# Fitting a minibinder to an HxlR-type helix-turn-helix protein

How does a small helical protein grip a surface that is charged at one end and greasy at the other? That is the problem posed by this site on a bacterial HTH HxlR-type domain-containing protein. One target helix presents long, flexible arginines, while a nearby loop offers prolines and a valine. Between them lie aromatic rings and polar groups, which give up hydrogen bonds to water when a binder covers them.

The target sequence: MIRSVLERIGDKWSVVVVCQLGESTYRFNELRRLTSPITQRMLSVTLRGLERDGLVSRTVHPTVPPQVDYALTERGRSLLGVVRDLAGWADAHAQEIGESRTEYDGREE

The starting minibinder, 85 residues long: SKKRKKLFKIYNKIKKYMPKEYAKYLKNLIIKYFEAGGDEEAKNEIANFIMFFVSAMYGKGDDGLDEEDVDKVYDYLDEMEKVMQ

The predicted pose of the binder on its target:
């Protein structure tokens, strides 16, 4: 269970979508444009997975054509906080990590 | 025409996944596509509607789409886009 939850954080499109929904509630096509070059299928799979995990909610307006709004749940906002903290850590250490990589790669023939 | 015949053949398959009102709306979008001479805006309206439909109908209810249904609906959209290109 913990591994499958951690895999959500490692999923590129899940993280990108969660980050975008932190800014606003969006419709499917708005999210697709904001997360380009994601495909419609991959966005659909991603949103369904996020909904299954209780991180994203749908609000369906039963018009013709239907209008569907996606938003972060309270749990989804908690995950966004963790993602933002991780990004902050990465930003703070990016130069030093780059220097370490250069030093390590310089030991190769 | 051959293109019209092909699109309505696909329509007859995809409509089985949607409520009657949505099927009627999609049918009218296809008619509009041909009346508009197949322009890009009319093509995009068809694709957008199918995506909105999937977004609205995906779920665990008896009347909703399961994952296999969603895959089939997107396969039919791919077929439609090939015909409309």
């Amino acid at each position: 269970m913990i591994r499958s939850v951690l895999e959500r954080i490692g999923d590129k499109w899940s993280v990108v979508v969660v980050c975008q929904l932190g800014e606003s509630t969006y419709r499917f096509n708005e999210l697709r444009r904001l997360t380009s070059p994601i495909t419609q299928r991959m966005l659909s799979v991603t949103l369904r997975g996020l909904e299954r995990d209780g991180l994203v909610s749908r609000t369906v307006h039963p018009t013709v054509p239907p209008q569907v709004d996606y938003a972060l749940t309270e749990r989804g906002r908690s995950l966004l906080g963790v993602v933002r903290d991780l990004a902050g850590w990465a930003d703070a250490h990016a130069q030093e990590i780059g220097e370490s990589r250069t030093e390590y790669d310089g030991r190769e023939e | 025409s051959k293109k019209r015949k092909k699109l309505f053949k696909i329509y007859n398959k995809i409509k089985k996944y949607m409520p009657k009102e949505y099927a009627k709306y999609l049918k009218n979008l296809i008619i509009k596509y041909f009346e508009a001479g197949g322009d890009e805006e009319a093509k995009n309206e068809i694709a957008n509607f199918i995506m909105f439909f999937v977004s609205a109908m995906y779920g665990k209810g008896d009347d909703g789409l399961d994952e296999e249904d969603v895959d089939k609906v997107y396969d039919y959209l791919d077929e439609m886009e090939k015909v409309m290109q």

All structures here are modeled, and every effect on binding is a prediction rather than a measurement.

In the starting model, the binder's second helix lays Tyr22 and Tyr25 against the target loop containing Val64, Pro65 and Pro66. Its third helix crosses the middle of the site, and its fourth brings Asp75 and Asp78 into salt bridges with target Arg41. Each variant is built from the best design so far, the incumbent, and compared with it. Substitutions are always in the binder.

## p.Phe49Ile/p.Met51His

The double substitution p.Phe49Ile/p.Met51His is predicted to be strongly deleterious. In the incumbent, these third-helix residues make nonpolar contacts: Phe49 rests against target Pro65, and Met51 against target Phe28 and Gln40. The variant has no reliably modeled binding position. A shorter, branched isoleucine and a more polar histidine could each weaken the packing, but their effects cannot be separated.

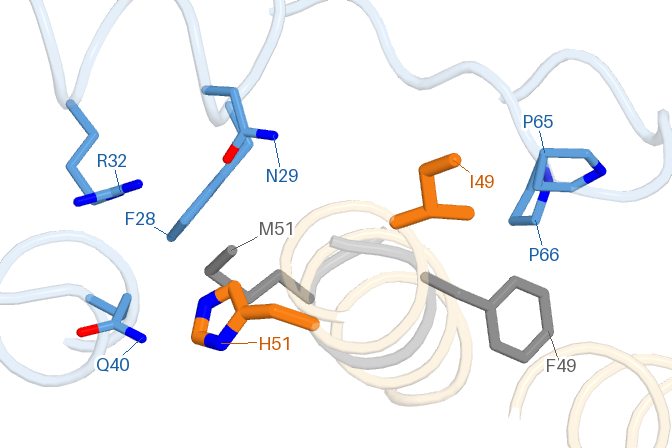
The p.Phe49Ile/p.Met51His variant is laid onto the earlier pose, with old side chains in gray, new ones in orange, and target residues including Phe28, Gln40 and Pro65 in blue. Each close-up shows one of several predicted models, with close polar atoms joined by dashes; only those that persist from model to model count as bonds in the text.

## p.Tyr74Ser

On the fourth helix, p.Tyr74Ser is predicted to be highly deleterious. The tyrosine lies against target Arg41 and Ser44, and without it the complex cannot be modeled with confidence. Serine keeps a hydroxyl but has very little carbon surface, so it probably leaves the hydrocarbon stem of the arginine uncovered.

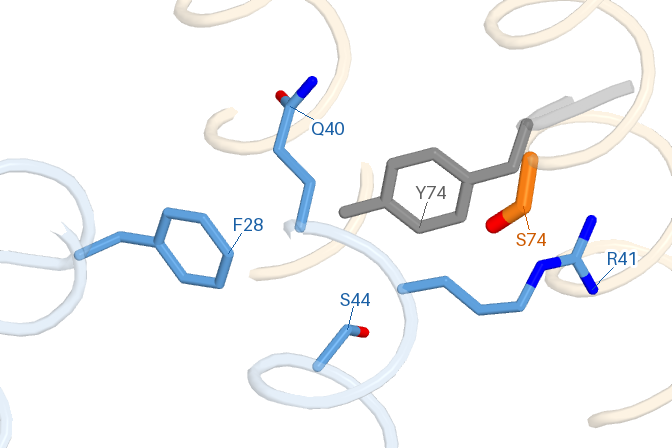
A close-up shows p.Tyr74Ser beside target Phe28, Gln40, Arg41 and Ser44.

## p.Asn48Asp/p.Tyr58Pro

Together, p.Asn48Asp/p.Tyr58Pro are predicted to be severely deleterious. Binder Asn48, on the third helix, hydrogen bonds to target Asn29. Binder Tyr58, in the following loop, leans on target Arg48 and makes a backbone hydrogen bond to target Arg58. The variant's placement is uncertain. Proline restricts the backbone and has no amide hydrogen, so it may distort the loop, although the new charge at binder position 48 could also contribute.

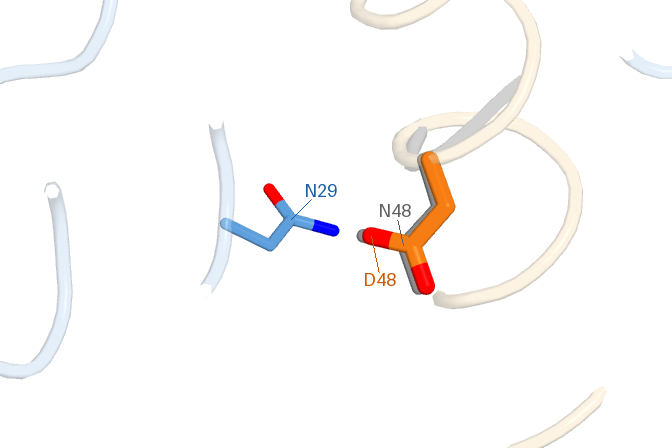
The p.Asn48Asp substitution appears near target Asn29, with the variant overlaid on the earlier pose.

## p.Tyr74Arg

The substitution p.Tyr74Arg is also predicted to be strongly deleterious. No dependable arrangement replaces the tyrosine's packing against target Arg41 and Ser44. Arginine has the length that serine lacks, but it brings a positive charge next to the target's own, making repulsion a plausible cause.

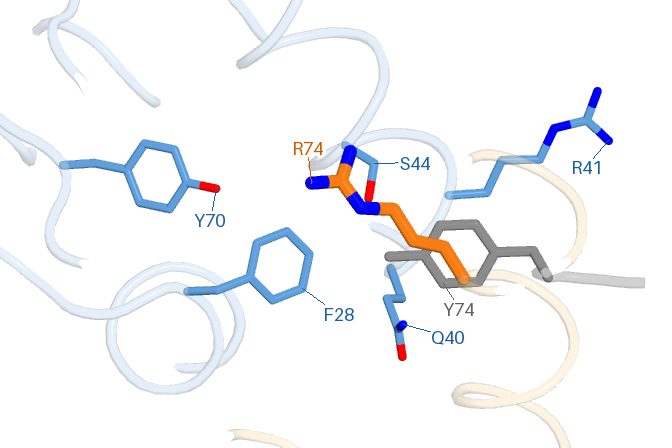
Target Gln40, Arg41 and Ser44 are among the residues drawn around p.Tyr74Arg.

## p.Tyr58Trp

Although it keeps an aromatic ring, p.Tyr58Trp is predicted to be highly deleterious. The incumbent's loop tyrosine combines packing against target Arg48 with a backbone bond to target Arg58, and the variant's model is too uncertain to confirm either. The broader indole may be unable to fit without moving that backbone. The starting design remains the incumbent.

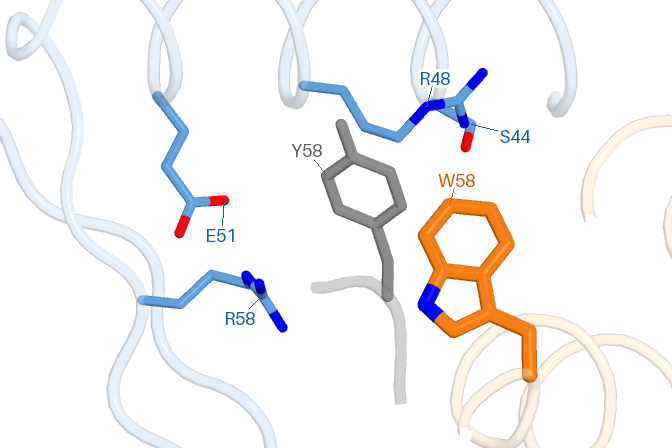
Superimposed on the earlier pose, p.Tyr58Trp is shown with target Ser44, Arg48, Glu51 and Arg58.

## p.Phe52Met

The third-helix substitution p.Phe52Met is predicted to be beneficial, and this variant becomes the incumbent. Phenylalanine touches target Asn29 and Pro66, whereas methionine settles against target Pro65. The position thus sits between a polar amide and a nonpolar loop. A rigid, bulky ring may suit that boundary less well than a slimmer side chain.

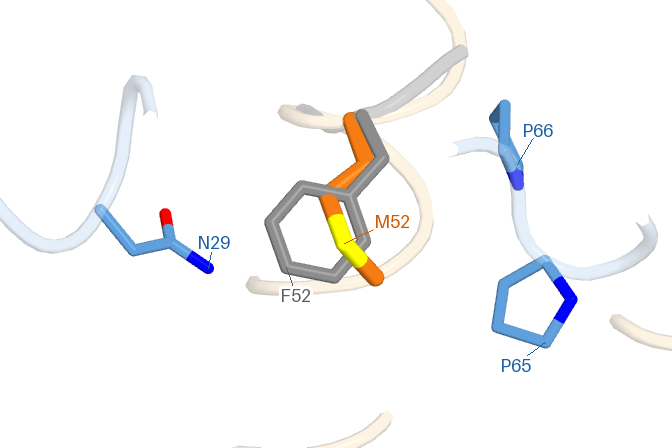
The p.Phe52Met substitution is shown among target Asn29, Pro65 and Pro66.

## p.Glu67Trp

Near the start of the fourth helix, p.Glu67Trp is predicted to be severely deleterious. Binder Glu67 only grazes target Arg48 in this incumbent, and the variant yields no trustworthy pose, so direct contacts do not explain the size of the effect. Charges attract beyond touching distance, however, and losing an acid near the arginine may matter, as may the added bulk.

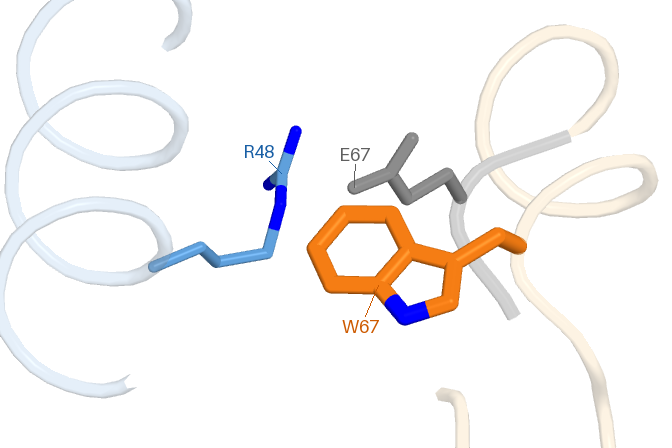
An overlay on the earlier pose shows p.Glu67Trp with target Arg48.

## p.Ser55Phe

Enlarging a third-helix serine through p.Ser55Phe is predicted to be strongly deleterious. Binder Ser55 sits against target Val68, hydrogen bonds to target Tyr70 and makes a backbone bond to target Arg58. Phenylalanine keeps the backbone bond and spreads across target Phe28, Ser44, Leu47, Val68 and Tyr70, but loses the hydrogen bond to the tyrosine. Broader contact need not mean a better fit: the ring may crowd the interface while depriving a target hydroxyl of its partner.

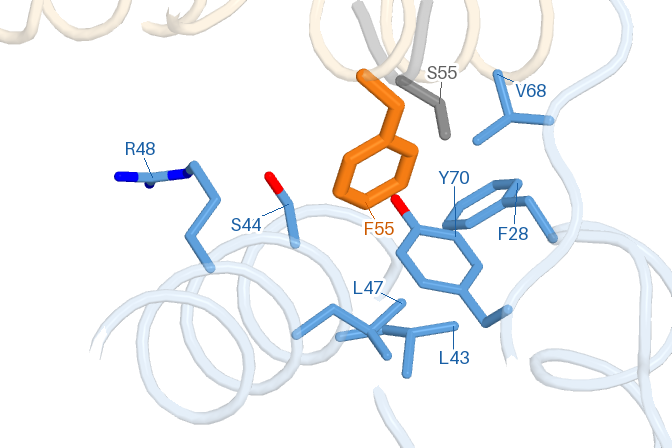
The view of p.Ser55Phe includes target Phe28, Ser44, Leu47, Val68 and Tyr70.

## p.Asp71Ser/p.Tyr74Ile

The fourth-helix pair p.Asp71Ser/p.Tyr74Ile is predicted to be beneficial, and both substitutions join Met52 in the new incumbent. Beforehand, binder Asp71 forms a salt bridge with target Arg41, while binder Tyr74 contacts target Gln40, Arg41 and Ser44 and makes a backbone bond to that arginine. Afterward, Ser71 hydrogen bonds to the same arginine and Ile74 rests against it. Elsewhere, binder Ser55 gains packing against target Tyr70.

Unlike serine or arginine at position 74, isoleucine supplies a substantial, uncharged carbon surface, and its compactness may let neighboring parts of the interface settle. Neither substitution is tested alone, so the credit belongs to the pair.

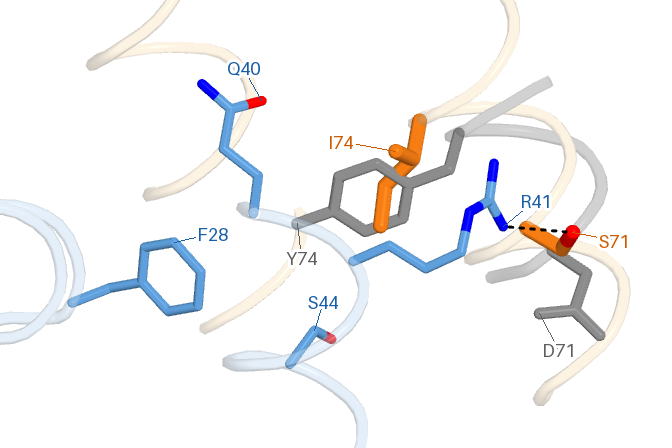
Both positions of p.Asp71Ser/p.Tyr74Ile appear with target Phe28, Gln40, Arg41 and Ser44.

## p.Tyr22Trp

On the second helix, p.Tyr22Trp is predicted to be highly deleterious. The incumbent's Tyr22 covers target Val64 and Pro66 and hydrogen bonds to the backbone of target Thr63. Tryptophan retains only the proline contact. Binder Phe49 also loses touch with target Pro66, though binder Asn48 gains a hydrogen bond to target Asn29. The larger ring appears to disturb how the binder holds the target loop.

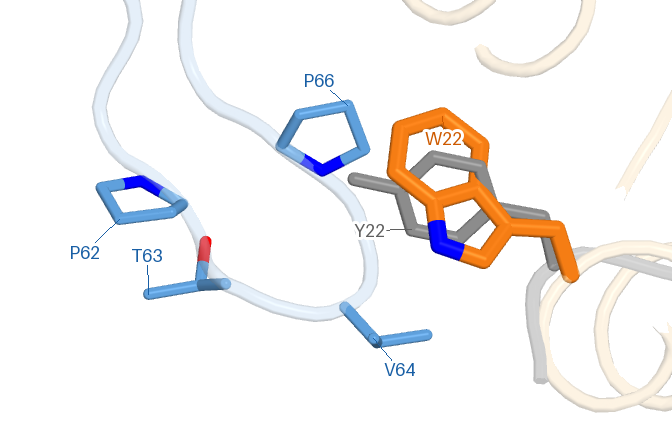
Target Pro62, Thr63, Val64 and Pro66 are drawn alongside p.Tyr22Trp.

## p.Glu67Thr

The substitution p.Glu67Thr is predicted to be deleterious. In the current incumbent, binder Glu67 forms a salt bridge with target Arg48, which the short, neutral threonine hardly reaches. Since both a small and a large uncharged replacement fare worse, the negative charge probably contributes here.

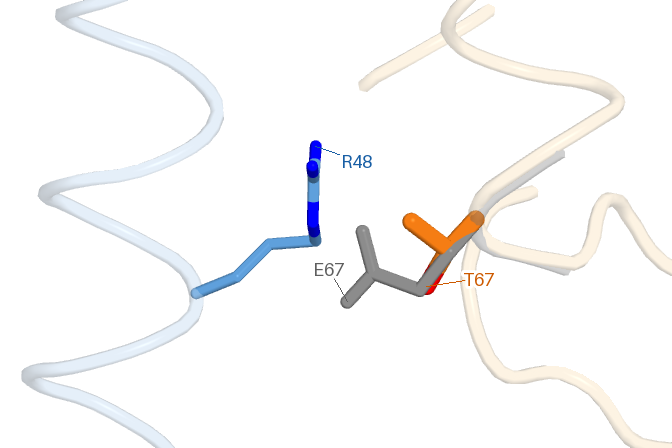
A close-up shows p.Glu67Thr next to target Arg48.

## p.Tyr22Phe

Removing just a hydroxyl, p.Tyr22Phe is predicted to be deleterious. The ring still covers target Val64 and Pro66, but the hydrogen bond to the target Thr63 backbone disappears, as does the contact between binder Phe49 and target Pro66. This suggests that the hydroxyl helps position the loop for other binder residues too.

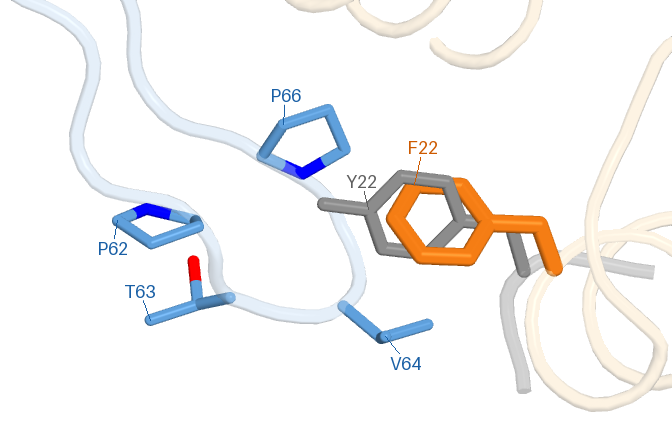
The p.Tyr22Phe substitution is pictured with target Pro62, Thr63, Val64 and Pro66.

## p.Ser55Tyr/p.Tyr58Asp

The combination p.Ser55Tyr/p.Tyr58Asp is predicted to be severely deleterious. In the incumbent, Ser55 fits against target Val68 and Tyr70, Tyr58 lies along target Arg48, and both make backbone bonds to target Arg58. The variant cannot be placed reliably. Aspartate might in principle pair with an arginine, but crowding at binder position 55, loss of the ring at 58, or both could outweigh that attraction.

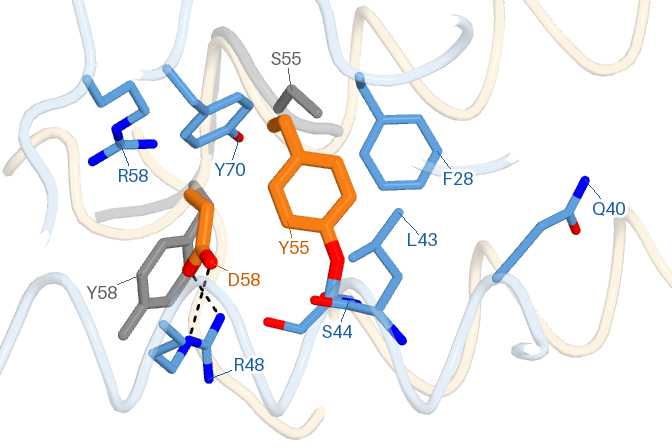
The view of p.Ser55Tyr/p.Tyr58Asp includes target Phe28, Ser44, Arg48, Arg58 and Tyr70.

## p.Ala56Ile/p.Glu81His

A variant carrying p.Ala56Ile/p.Glu81His is predicted to be strongly deleterious. Binder Ala56 tucks its methyl group against target Pro66, while binder Glu81, late in the fourth helix, merely brushes target Gln40. No convincing complex emerges after the change. Isoleucine may be too large for the alanine's space, although an effect from position 81 cannot be excluded.

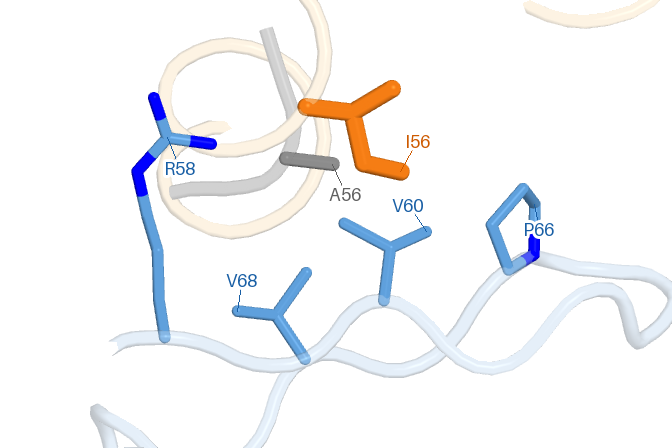
The p.Ala56Ile substitution is shown with target Arg58, Val60, Pro66 and Val68.

## p.Met52Asp

Back on the third helix, p.Met52Asp is predicted to be beneficial. It trades methionine's contact with target Pro65 for a hydrogen bond to target Asn29, and the variant becomes the incumbent, retaining Ser71 and Ile74. A carboxylate is a good acceptor for an asparagine amide. The ranking of aspartate over methionine over phenylalanine suggests that a compact polar partner is worth more here than nonpolar bulk.

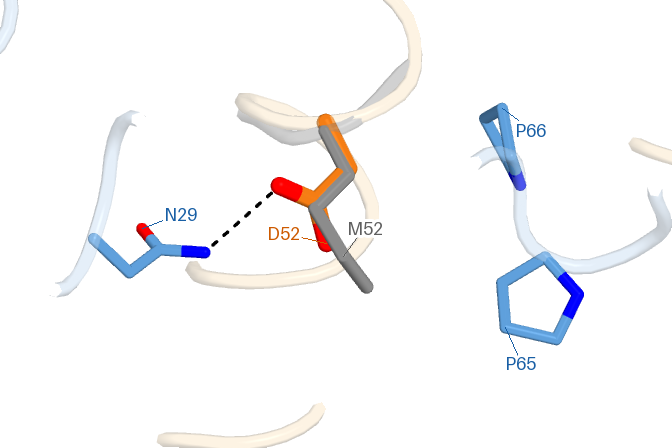
Target Asn29, Pro65 and Pro66 are drawn around p.Met52Asp.

## p.Met51His/p.Ser71Glu

The pair p.Met51His/p.Ser71Glu is predicted to be deleterious, so the incumbent stands. Histidine keeps methionine's contacts with target Phe28 and Gln40 and adds a hydrogen bond to the latter. Glutamate replaces serine's hydrogen bond to target Arg41 with salt bridges to target Arg41 and Arg48, and binder Leu77 gains contact with target Gln40.

Meanwhile, binder Asp52 loses its hydrogen bond to target Asn29 and meets target Pro66, while binder Asn48 gains a bond to that asparagine. The contacts do not clearly explain the result, but leaving a carboxylate against a nonpolar ring may cost more than the new interactions return.

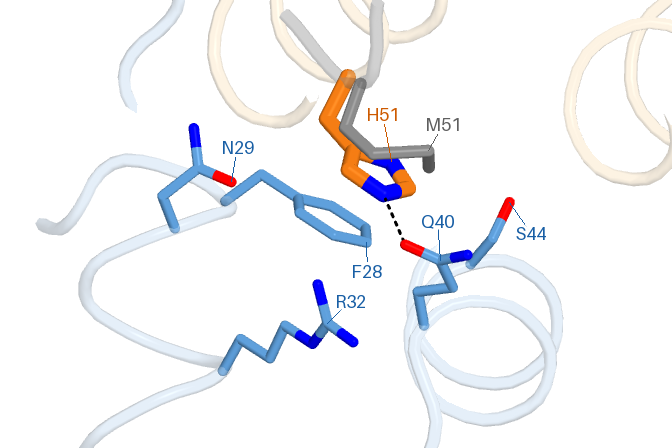
The p.Met51His substitution appears with target Phe28, Asn29, Arg32, Gln40 and Ser44.

## p.Tyr22Trp in the Asp52 background

With Asp52 now in the binder, p.Tyr22Trp is again predicted to be deleterious, though by a smaller margin than before. This time tryptophan touches both target Val64 and Pro66. It still loses the hydrogen bond to the target Thr63 backbone, and binder Phe49 again parts from target Pro66. Those losses accompany every replacement tried at position 22, pointing to a specific role for tyrosine.

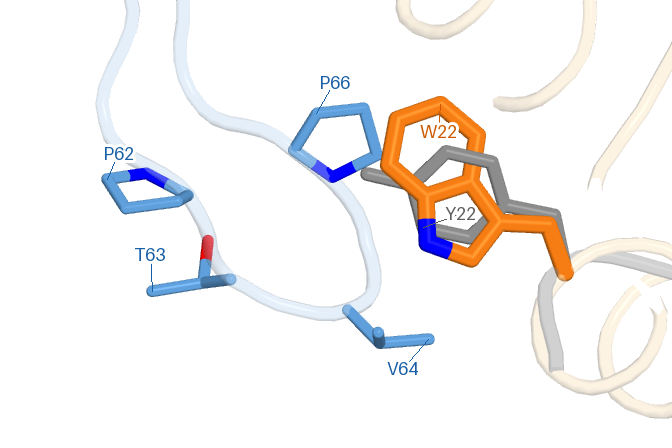
A close-up shows p.Tyr22Trp with target Pro62, Thr63, Val64 and Pro66.

## The resulting design: p.Phe52Asp/p.Asp71Ser/p.Tyr74Ile

The best design overall is the incumbent produced by p.Met52Asp. Relative to the start it carries p.Phe52Asp/p.Asp71Ser/p.Tyr74Ile, a combination predicted to be strongly beneficial, and its interface is modeled with confidence.

The final sequence: SKKRKKLFKIYNKIKKYMPKEYAKYLKNLIIKYFEAGGDEEAKNEIANFIMDFVSAMYGKGDDGLDEEDVSKVIDYLDEMEKVMQ

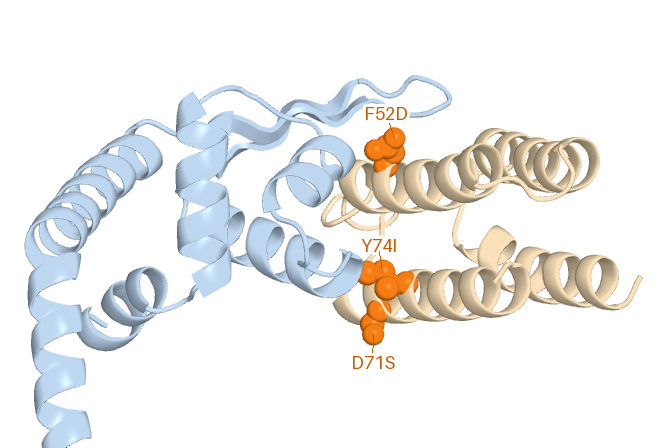
The whole final complex shows the target in pale blue and the binder in pale orange, with side chains that differ from the start as orange spheres.

## What this target wants from a binder

At the target's proline-rich loop, the predictions favor aromatic packing secured by a hydrogen bond. Binder Tyr22 supplies both and is preferred to phenylalanine or tryptophan. Binder Tyr25, Phe49 and Ala56 complete this nonpolar surface, though none is varied alone.

In the middle of the site, the predictions favor small polar side chains with specific partners: binder Asp52 for target Asn29, and binder Ser55 for target Tyr70. Around them, binder Asn48 also engages target Asn29, binder Met51 covers target Phe28 and Gln40, and binder Tyr58 lies against target Arg48. Backbone hydrogen bonds link binder positions 55 and 58 to target Arg58.

Around target Arg41, the favored arrangement mixes the binder's acidic Asp75 and Asp78 with the polar Ser71 and nonpolar Ile74, taken as a pair. Keeping binder Glu67 near target Arg48 is favored as well.

The models argue against tryptophan at binder positions 22, 58 and 67, an aromatic ring at 55, and a tiny or positively charged residue at 74. Across this site, extra bulk tends to do less for predicted binding than a side chain that fits its space and gives a nearby polar group a partner.